Mutating a minibinder against a Helicobacter uracil-DNA glycosylase-like protein

The target is a uracil-DNA glycosylase-like domain-containing protein from an unclassified Helicobacter.

Target sequence, possibly one domain of the protein: MLVKALLLKQLYIRRLIGENYCENIDINLKKDAIFKSSNLDDVIKNCHLCDLSKASKEKILGLSGGVNSIVFVTLKPILPFSASEIMIKNIAKNVFNEDSYSSFSMIKCNTNVNITDKYMYICKEYLKSQIDALNPRIIILFGEIVARHILQTEEKLENLRGRILESKNLLNKQKDFIVTYAINDLLKNPSLKPLAFDDFKIAKEFLK

Starting binder sequence: NQVEEDSLIAIVGFLYYQQKGIEMSKENYEEEYFFFQDQAKELKKIGSEEAKLIIELIEEILPILEEIIKELN

Here is the predicted structure of the unmutated complex.
């Protein structure tokens, strides 16, 4: 009982710190005034090109780590403090030794609607613009669906993962990619994590 | 310890979303459920007093996640 009370006090303090970690959501709202100088961010936030915007409360822009950063690409937006965010941050820190990385999604709308190919076709243009601005050292694609749309391929994941792929299909410039399992598969099936780690090691060796 | 820190961040995140009434998808709740199960397993290996307290919190959260997942069919 006393130890539980101490942990609740620790959680109260960490809740205050967690409110500071939620500053990315609040910072993005505050930085709407700063982002008014960024046409892309405003276009994404005001997008109504597809039905997802009707079911969505907000757009999630992702995280920019700046020019030459490593870029992680997921299908759906990464929610702050989520298991998915924790996993990506740990990959960046523990595999790549990077505290600064970029993370973007194919779909910008935070929605419960099932994601189909048409939504990705519409929303992919924002992703292209975000990534082009960064000149990334490598682009990490989470899942076969993301890889299919970004690399414009019908190859199975098992034929795509485990190697560096060169393509200009995303940006009309030659870029380097690595494909691994979807984030949700890694969280649901931990036996896939060693395989994904092998994929990340290949990317690390490529970067030297 | 990184496992302890990650677990606390995710606990704070879950509590934040519940307090604000921010709803996740069923898939997101399932992801959190599996993550917390895995974290509890790893925390048991650590065995510190902090790990034991974090496990107790996870064990309170897991049934809540199960009920939410069941109701989102």
């Amino acid at each position: 009982m006393l130890v539980k009370a101490l942990l609740l006090k620790q959680l109260y303090i960490r809740r205050l710190i967690g409110e500071n970690y939620c500053e990315n959501i609040d910072i993005n709202l505050k930085k709407d005034a700063i982002f008014k100088s960024s046409n892309l961010d405003d276009v994404i936030k005001n997008c109504h090109l597809c039905d997802l915007s009707k079911a969505s409360k907000e757009k999630i822009l992702g995280l920019s780590g700046g020019v030459n950063s490593i870029v992680f690409v997921t299908l759906k937006p990464i929610l702050p403090f989520s298991a998915s965010e924790i996993m990506i941050k740990n990959i960046a820190k523990n595999v790549f030794n990077e505290d600064s990385y970029s993370s973007f999604s194919m779909i910008k709308c935070n929605t419960n609607v099932n994601i189909t190919d048409k939504y990705m076709y519409i929303c992919k243009e924002y992703l292209k613009s975000q990534i082009d601005a960064l000149n990334p050292r490598i682009i990490i694609l989470f899942g076969e669906i993301v890889a299919r749309h970004i690399l414009q391929t019908e190859e199975k994941l098992e034929n795509l993962r485990g190697r560096i792929l060169e393509s200009k299909n995303l940006l009309n410039k030659q870029k380097d990619f690595i494909v691994t399992y979807a984030i949700n598969d890694l969280l649901k099936n931990p036996s896939l994590k060693p395989l994904a780690f092998d994929d990340f090691k290949i990317a690390k060796e490529f970067l030297k | 310890n990184q496992v302890e820190e990650d677990s606390l961040i995710a606990i704070v995140g879950f509590l934040y979303y519940q307090q604000k009434g921010i709803e996740m998808s069923k898939e997101n709740y399932e992801e959190e459920y599996f993550f917390f199960q895995d974290q509890a397993k790893e925390l048991k290996k650590i065995g510190s007093e902090e790990a034991k307290l974090i496990i107790e919190l996870i064990e309170e959260i897991l049934p809540i996640l199960e009920e939410i997942i069941k109701e989102l069919n």

Nothing here has been measured; all structures and effects on binding are computed predictions.

1. The first variant combines Leu8→Met, Ile9→Ala and Tyr16→Val in the binder's helix 1. Ile9 rests against target Phe81 and Ile86, while the other two make no lasting contact. The variant is predicted to bind more weakly than the parent sequence and is dropped. It has no reliable position on the target. Alanine may be too small to cover that hydrophobic patch, although the other mutations could contribute.

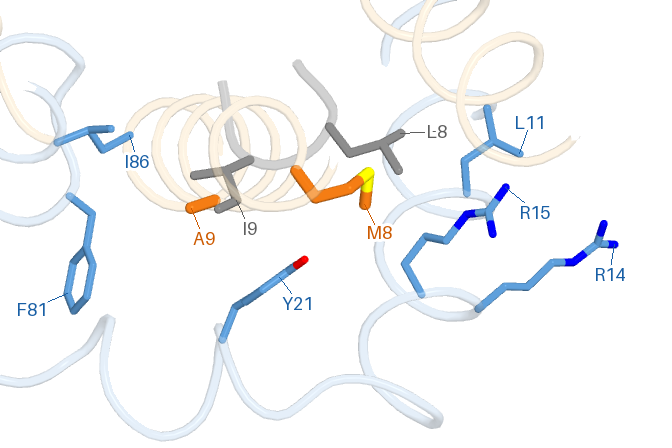
Ile9→Ala and Leu8→Met, with old side chains in gray, new ones in orange, and target residues including Tyr21, Phe81 and Ile86 in blue. In every panel, a dashed line is a polar contact in that particular model; the text goes by what most predictions agree on, which may be fewer bonds.

2. Glu27→Asp and Phe35→Ile in helix 2 accompany Glu56→Trp in helix 3. Glu27 forms a salt bridge with target Lys76 and a hydrogen bond with Asn184; Phe35 lies against target Ala83, Ile86 and Leu187; Glu56 has no regular partner. The predicted consequence is greatly weakened binding. No dependable complex emerges. Shortening the two interface side chains may put their partners out of reach, but the effects cannot be separated.

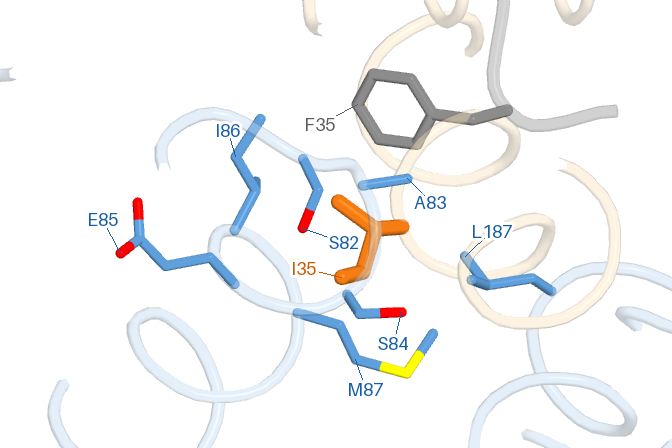
Phe35→Ile, overlaid on the parent's pose, with target residues including Ala83, Ile86 and Leu187.

3. This variant carries Asp6→Gln and Ile11→Phe in helix 1 and Leu53→Met in helix 3. Only Asp6 consistently engages the target, touching Ile86 and hydrogen bonding to Asn90. Swapping in all three is expected to leave a far weaker binder. Its placement is uncertain. Disturbing the Asp6 contacts is one possible cause, and altered packing within the binder is another.

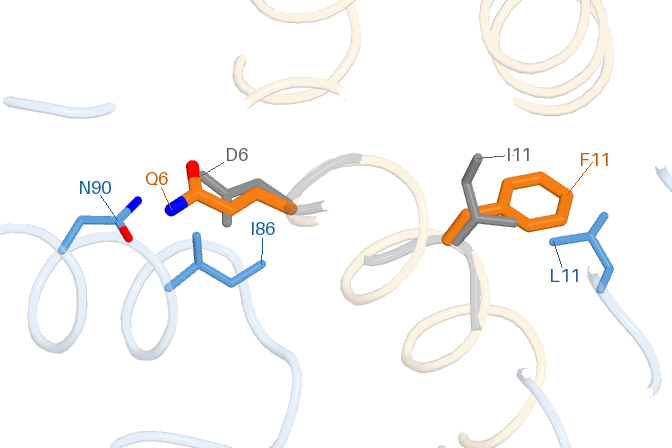
Asp6→Gln and Ile11→Phe, overlaid on the parent's pose, with target Leu11, Ile86 and Asn90.

4. Leu57→Met changes a helix 3 residue with no persistent target contact. Predicted affinity is similar to that of the parent sequence, which is retained. Methionine reaches target Ile13, but this contact from a flexible side chain apparently adds little.

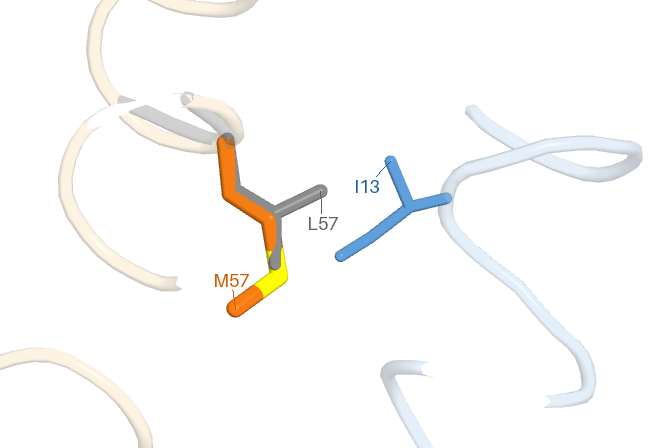
Leu57→Met beside target Ile13, with the parent binder overlaid on the new pose.

5. Glu32→Lys reverses a charge in helix 2, where glutamate sits against target Ser82 and Ala83 and hydrogen bonds to the Ala83 backbone. The prediction is a severe impairment. The binder no longer settles into a clear pose. A carboxylate can accept a hydrogen bond from a backbone NH, whereas the lysine side chain cannot, so the mutation probably removes an anchor.

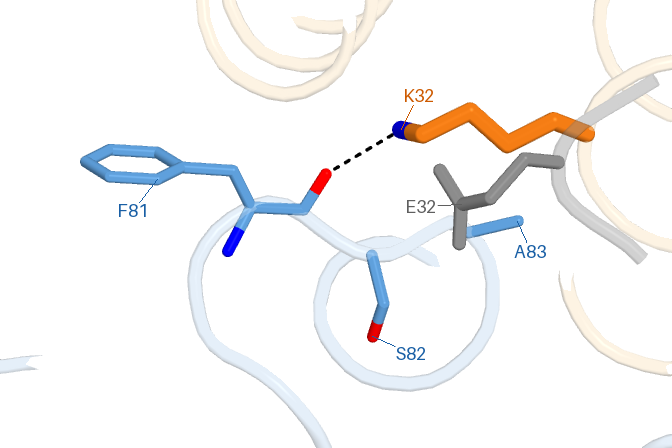
Glu32→Lys with target Phe81, Ser82 and Ala83.

6. Glu31→His alters the neighboring binder residue, which leans on target Asn184 and Leu187. The variant is modelled to bind more weakly than the parent sequence. Histidine keeps that packing and adds hydrogen bonds to target Ser84 and Asn184. The binder shifts, bringing its Phe34 onto target Leu187, while its Glu27 stops packing against Asn184. These contacts do not explain the decline, though losing a negative charge near target Lys76 might.

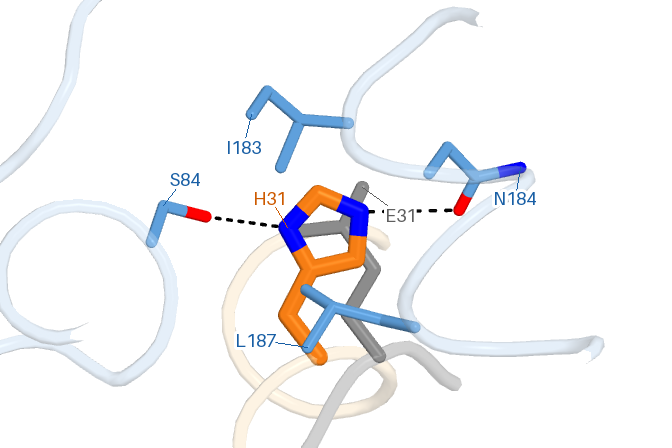
Glu31→His with target Ser84, Ile183, Asn184 and Leu187.

7. Leu57→Arg puts a charge in helix 3, replacing a leucine with no regular target partner. The computed consequence is preserved binding, and leucine stays. Arginine finds no partner either, although the pose moves and binder Val12 meets target Tyr21. Since methionine is also tolerated, position 57 seems to matter little to recognition.

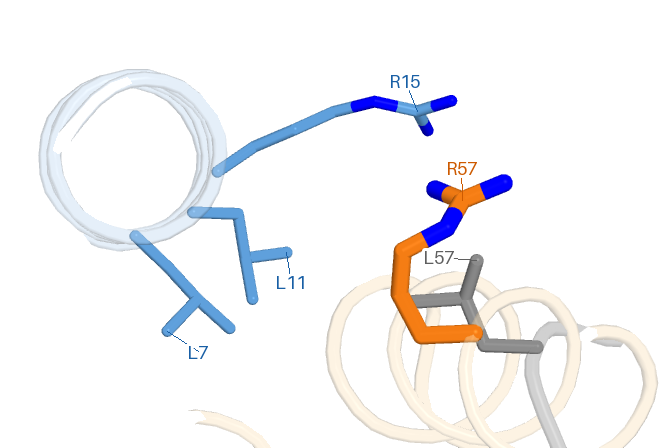
Leu57→Arg with target Leu7, Leu11 and Arg15.

8. Gly13→Arg adds a long side chain to helix 1, where glycine only grazes target Phe81. This swap is predicted to leave a much weaker binder. No trustworthy pose is found. Glycine probably lets the helix approach the target loop around Phe81, leaving too little room for arginine. A residue can matter for the space it leaves.

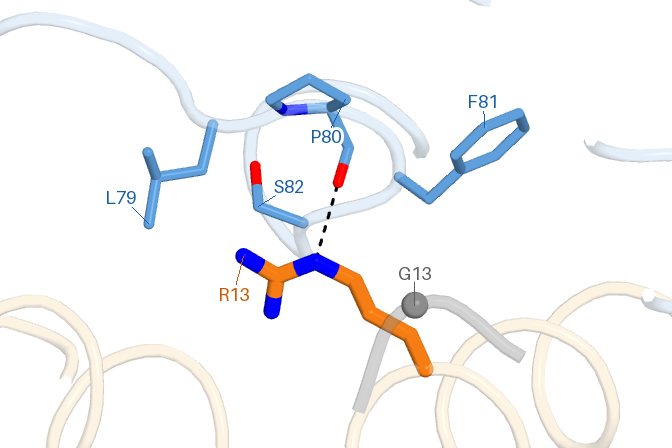
Gly13→Arg with target Leu79, Pro80, Phe81 and Ser82.

9. Tyr17→Asn shortens a helix 1 residue that hydrogen bonds to the backbone of target Pro80. Modelled affinity is similar, so the parent sequence stands. Asparagine also bonds to that backbone, in a shifted pose. Binder Asn28 replaces Met24 against target Leu79, and binder Ile9 leaves target Phe81. A hydrogen bond donor appears sufficient here, even without a ring.

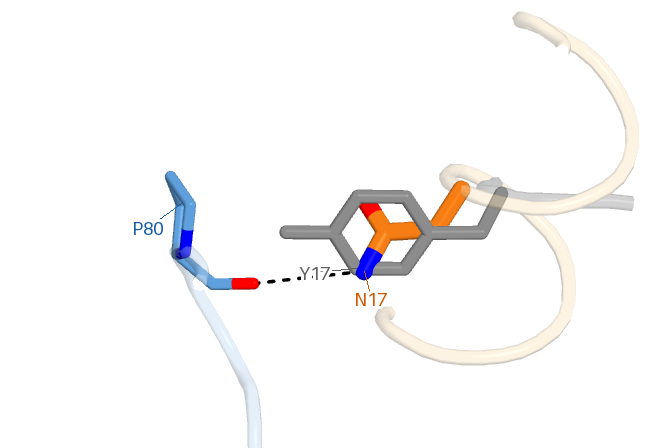
Tyr17→Asn beside target Pro80, with the parent binder overlaid on the new pose.

10. Ile54→Tyr enlarges a helix 3 residue that makes no sustained contact with the target. The prediction is a probable wash, and the mutation is not kept. Tyrosine is likewise unengaged, which may explain the tolerance. The binder repositions and its Gln2 hydrogen bonds to target Asn90, without evident benefit.

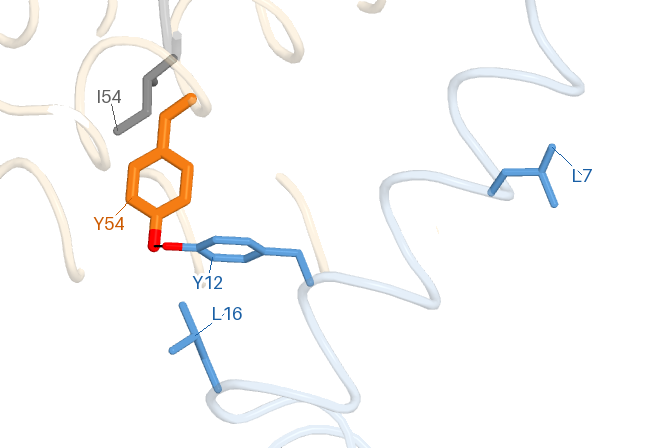
Ile54→Tyr with target Leu7, Tyr12 and Leu16.

11. Tyr16→Trp exchanges aromatic rings at a helix 1 site lacking a stable target contact. The variant and the parent sequence are predicted to bind about equally, and tyrosine remains. Although the pose changes, tryptophan gains no lasting hold, so its extra surface presumably goes unused.

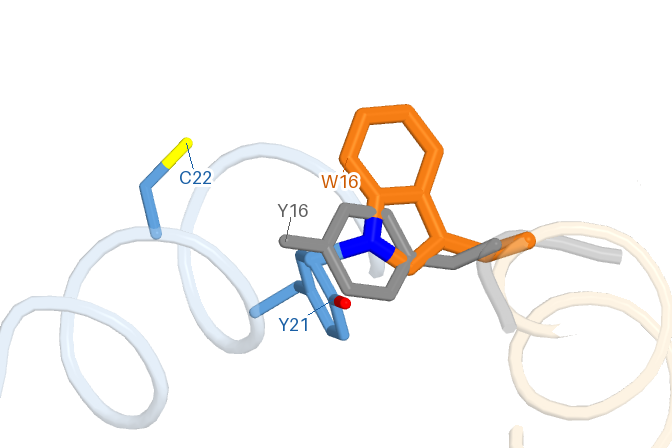
Tyr16→Trp with target Tyr21 and Cys22.

12. Phe34→Trp enlarges a helix 2 ring that rests on target Lys188. The predicted consequence is strengthened binding, and this variant becomes the parent sequence. Tryptophan spans target Asn184, Leu187 and Lys188. Elsewhere, binder Asn28 meets target Leu79, and binder Glu27 loses its packing against Asn184. The broader indole ring likely helps by burying more of this target helix.

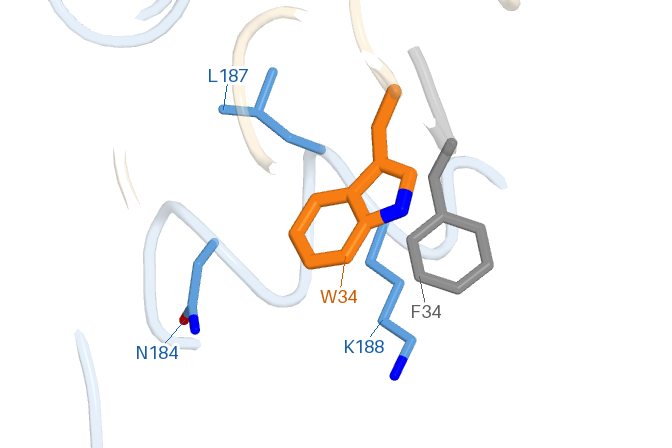
Phe34→Trp with target Asn184, Leu187 and Lys188.

13. Ser25→Thr, Asp38→Trp and Glu50→Ile come together. Ser25, in a binder loop, brushes target Asn110, Thr111 and Asn112. Asp38, in helix 2, touches target Pro190 and forms a salt bridge with Lys193, while Glu50, in helix 3, lies against target Met1 and Leu2. These swaps are expected to leave a far weaker binder than the parent sequence. The complex is poorly defined. Tryptophan may be too bulky at position 38, but no single mutation can be blamed.

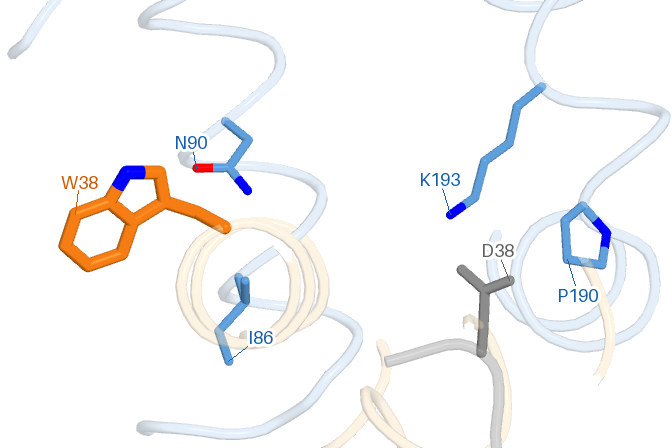
Asp38→Trp, overlaid on the parent's pose, with target Ile86, Asn90, Pro190 and Lys193.

14. Asn28→Asp adds a negative charge to helix 2, where asparagine touches target Leu79. Predicted affinity is higher, and the mutation joins the parent sequence. Asp28 forms a salt bridge with target Lys76, as does binder Glu31, while binder Glu27 gives up its own. Binder Tyr16 also meets target Ile25. Because aspartate and asparagine are nearly the same shape, the gain probably comes from better charge pairing around Lys76.

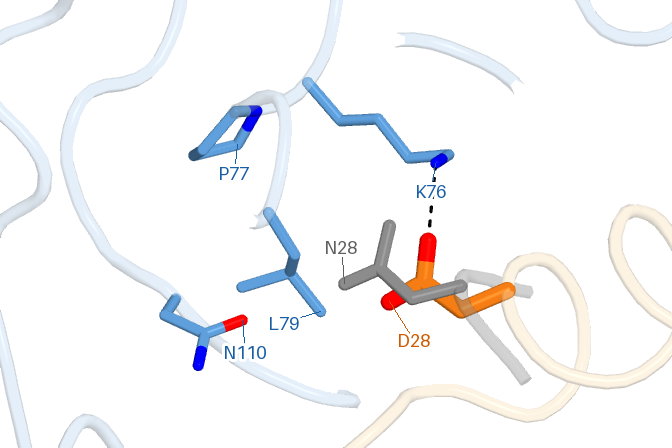
Asn28→Asp with target Lys76, Pro77, Leu79 and Asn110.

15. This variant combines Glu23→Lys in the binder's loop, Glu27→Leu in helix 2 and Glu49→Pro in helix 3. Glu23 skims target Asn110, Glu27 lies against target Lys76 and Asn184 and hydrogen bonds to the latter, and Glu49 has no regular partner. The prediction is an improvement, and all three are carried forward. In a shifted pose, Leu27 retains the packing without the hydrogen bond, Lys23 still only skims Asn110, and Pro49 remains unengaged. With binder Asp28 and Glu31 already pairing with target Lys76, a nonpolar residue may suit position 27, though its contribution is not isolated.

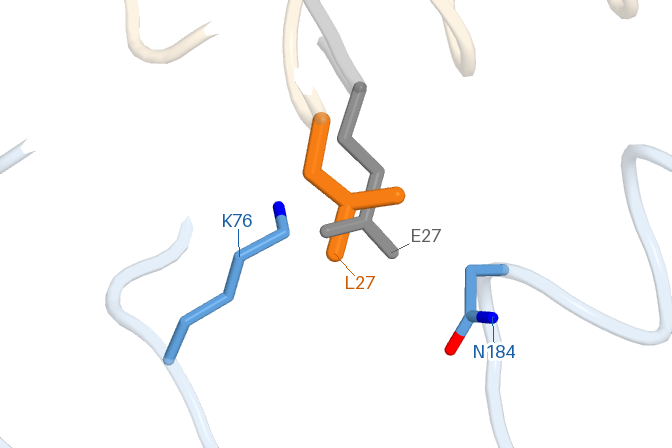
Glu27→Leu with target Lys76 and Asn184.

16. Glu4→Lys in helix 1 accompanies Leu27→His and Glu32→Ile in helix 2. Glu4 has no lasting contact, Leu27 touches target Lys76 and Asn184, and Glu32 sits against target Ser82 and Ala83, bonding to the Ala83 backbone. The variant is predicted to bind far more weakly than the parent sequence. Neither Lys4 nor Ile32 holds the target, and His27 keeps only Lys76. The pose shifts, breaking the salt bridge of binder Asp28, while binder Gln2, Val12 and Leu15 reach target Asn90, Ile25 and Leu6, respectively. Given variant 5, losing Glu32 is the likeliest cause, although the other mutations may contribute.

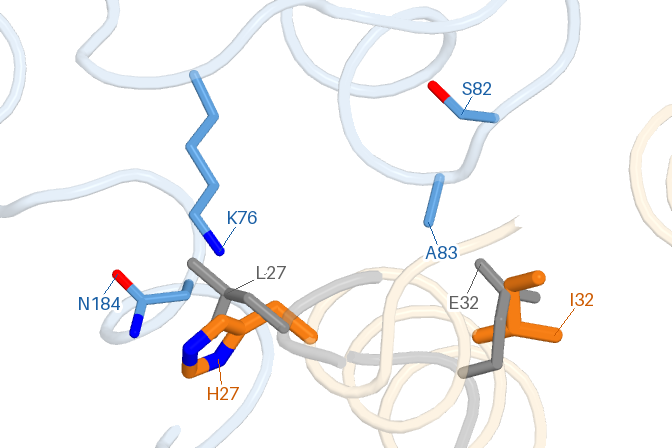
Leu27→His and Glu32→Ile with target Lys76, Ser82, Ala83 and Asn184.

17. Asp38→Glu lengthens the helix 2 acid that touches target Pro190 and pairs with Lys193. The computed consequence is preserved binding, and aspartate is retained. The binder shifts, and glutamate keeps the Pro190 contact but loses the salt bridge, suggesting that this charge pair is dispensable.

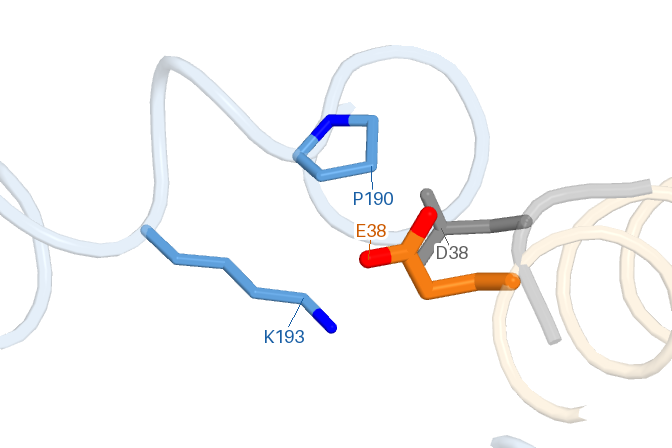
Asp38→Glu with target Pro190 and Lys193.

The best design is variant 15, which carries Glu23→Lys, Glu27→Leu, Asn28→Asp, Phe34→Trp and Glu49→Pro. It is predicted to bind far better than the starting design, and its interface is modelled with confidence.

Final binder sequence: NQVEEDSLIAIVGFLYYQQKGIKMSKLDYEEEYWFFQDQAKELKKIGSPEAKLIIELIEEILPILEEIIKELN

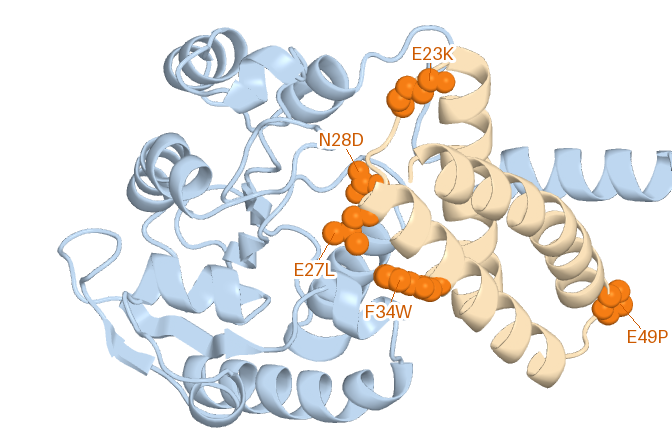
The whole final complex, with the target in pale blue, the binder in pale orange and side chains that differ from the start as orange spheres.

Against this target, the predictions favor an interface carried mainly by the binder's helix 2. Glutamate at position 32 bonds to the backbone of target Ala83, and acids at 28 and 31 pair with target Lys76. A broad aromatic ring at 34 covers target Asn184, Leu187 and Lys188, while binder Phe35 lies against Ala83 and Leu187. Leucine fits at 27 alongside the nearby acids. The evidence for positions 27 and 35 comes only from combined mutations.

In helix 1, the favored design keeps glycine at 13 and a hydrogen bond donor at 17 for the backbone of target Pro80. Less certainly, it benefits from hydrophobic Ile9 against target Phe81 and Ile86, and from Asp6 beside target Asn90. The single mutations at 54 and 57 in helix 3 make little difference. The predictions argue against replacing binder Glu32, putting histidine at 31 or crowding position 13, and they suggest caution with bulk at 38.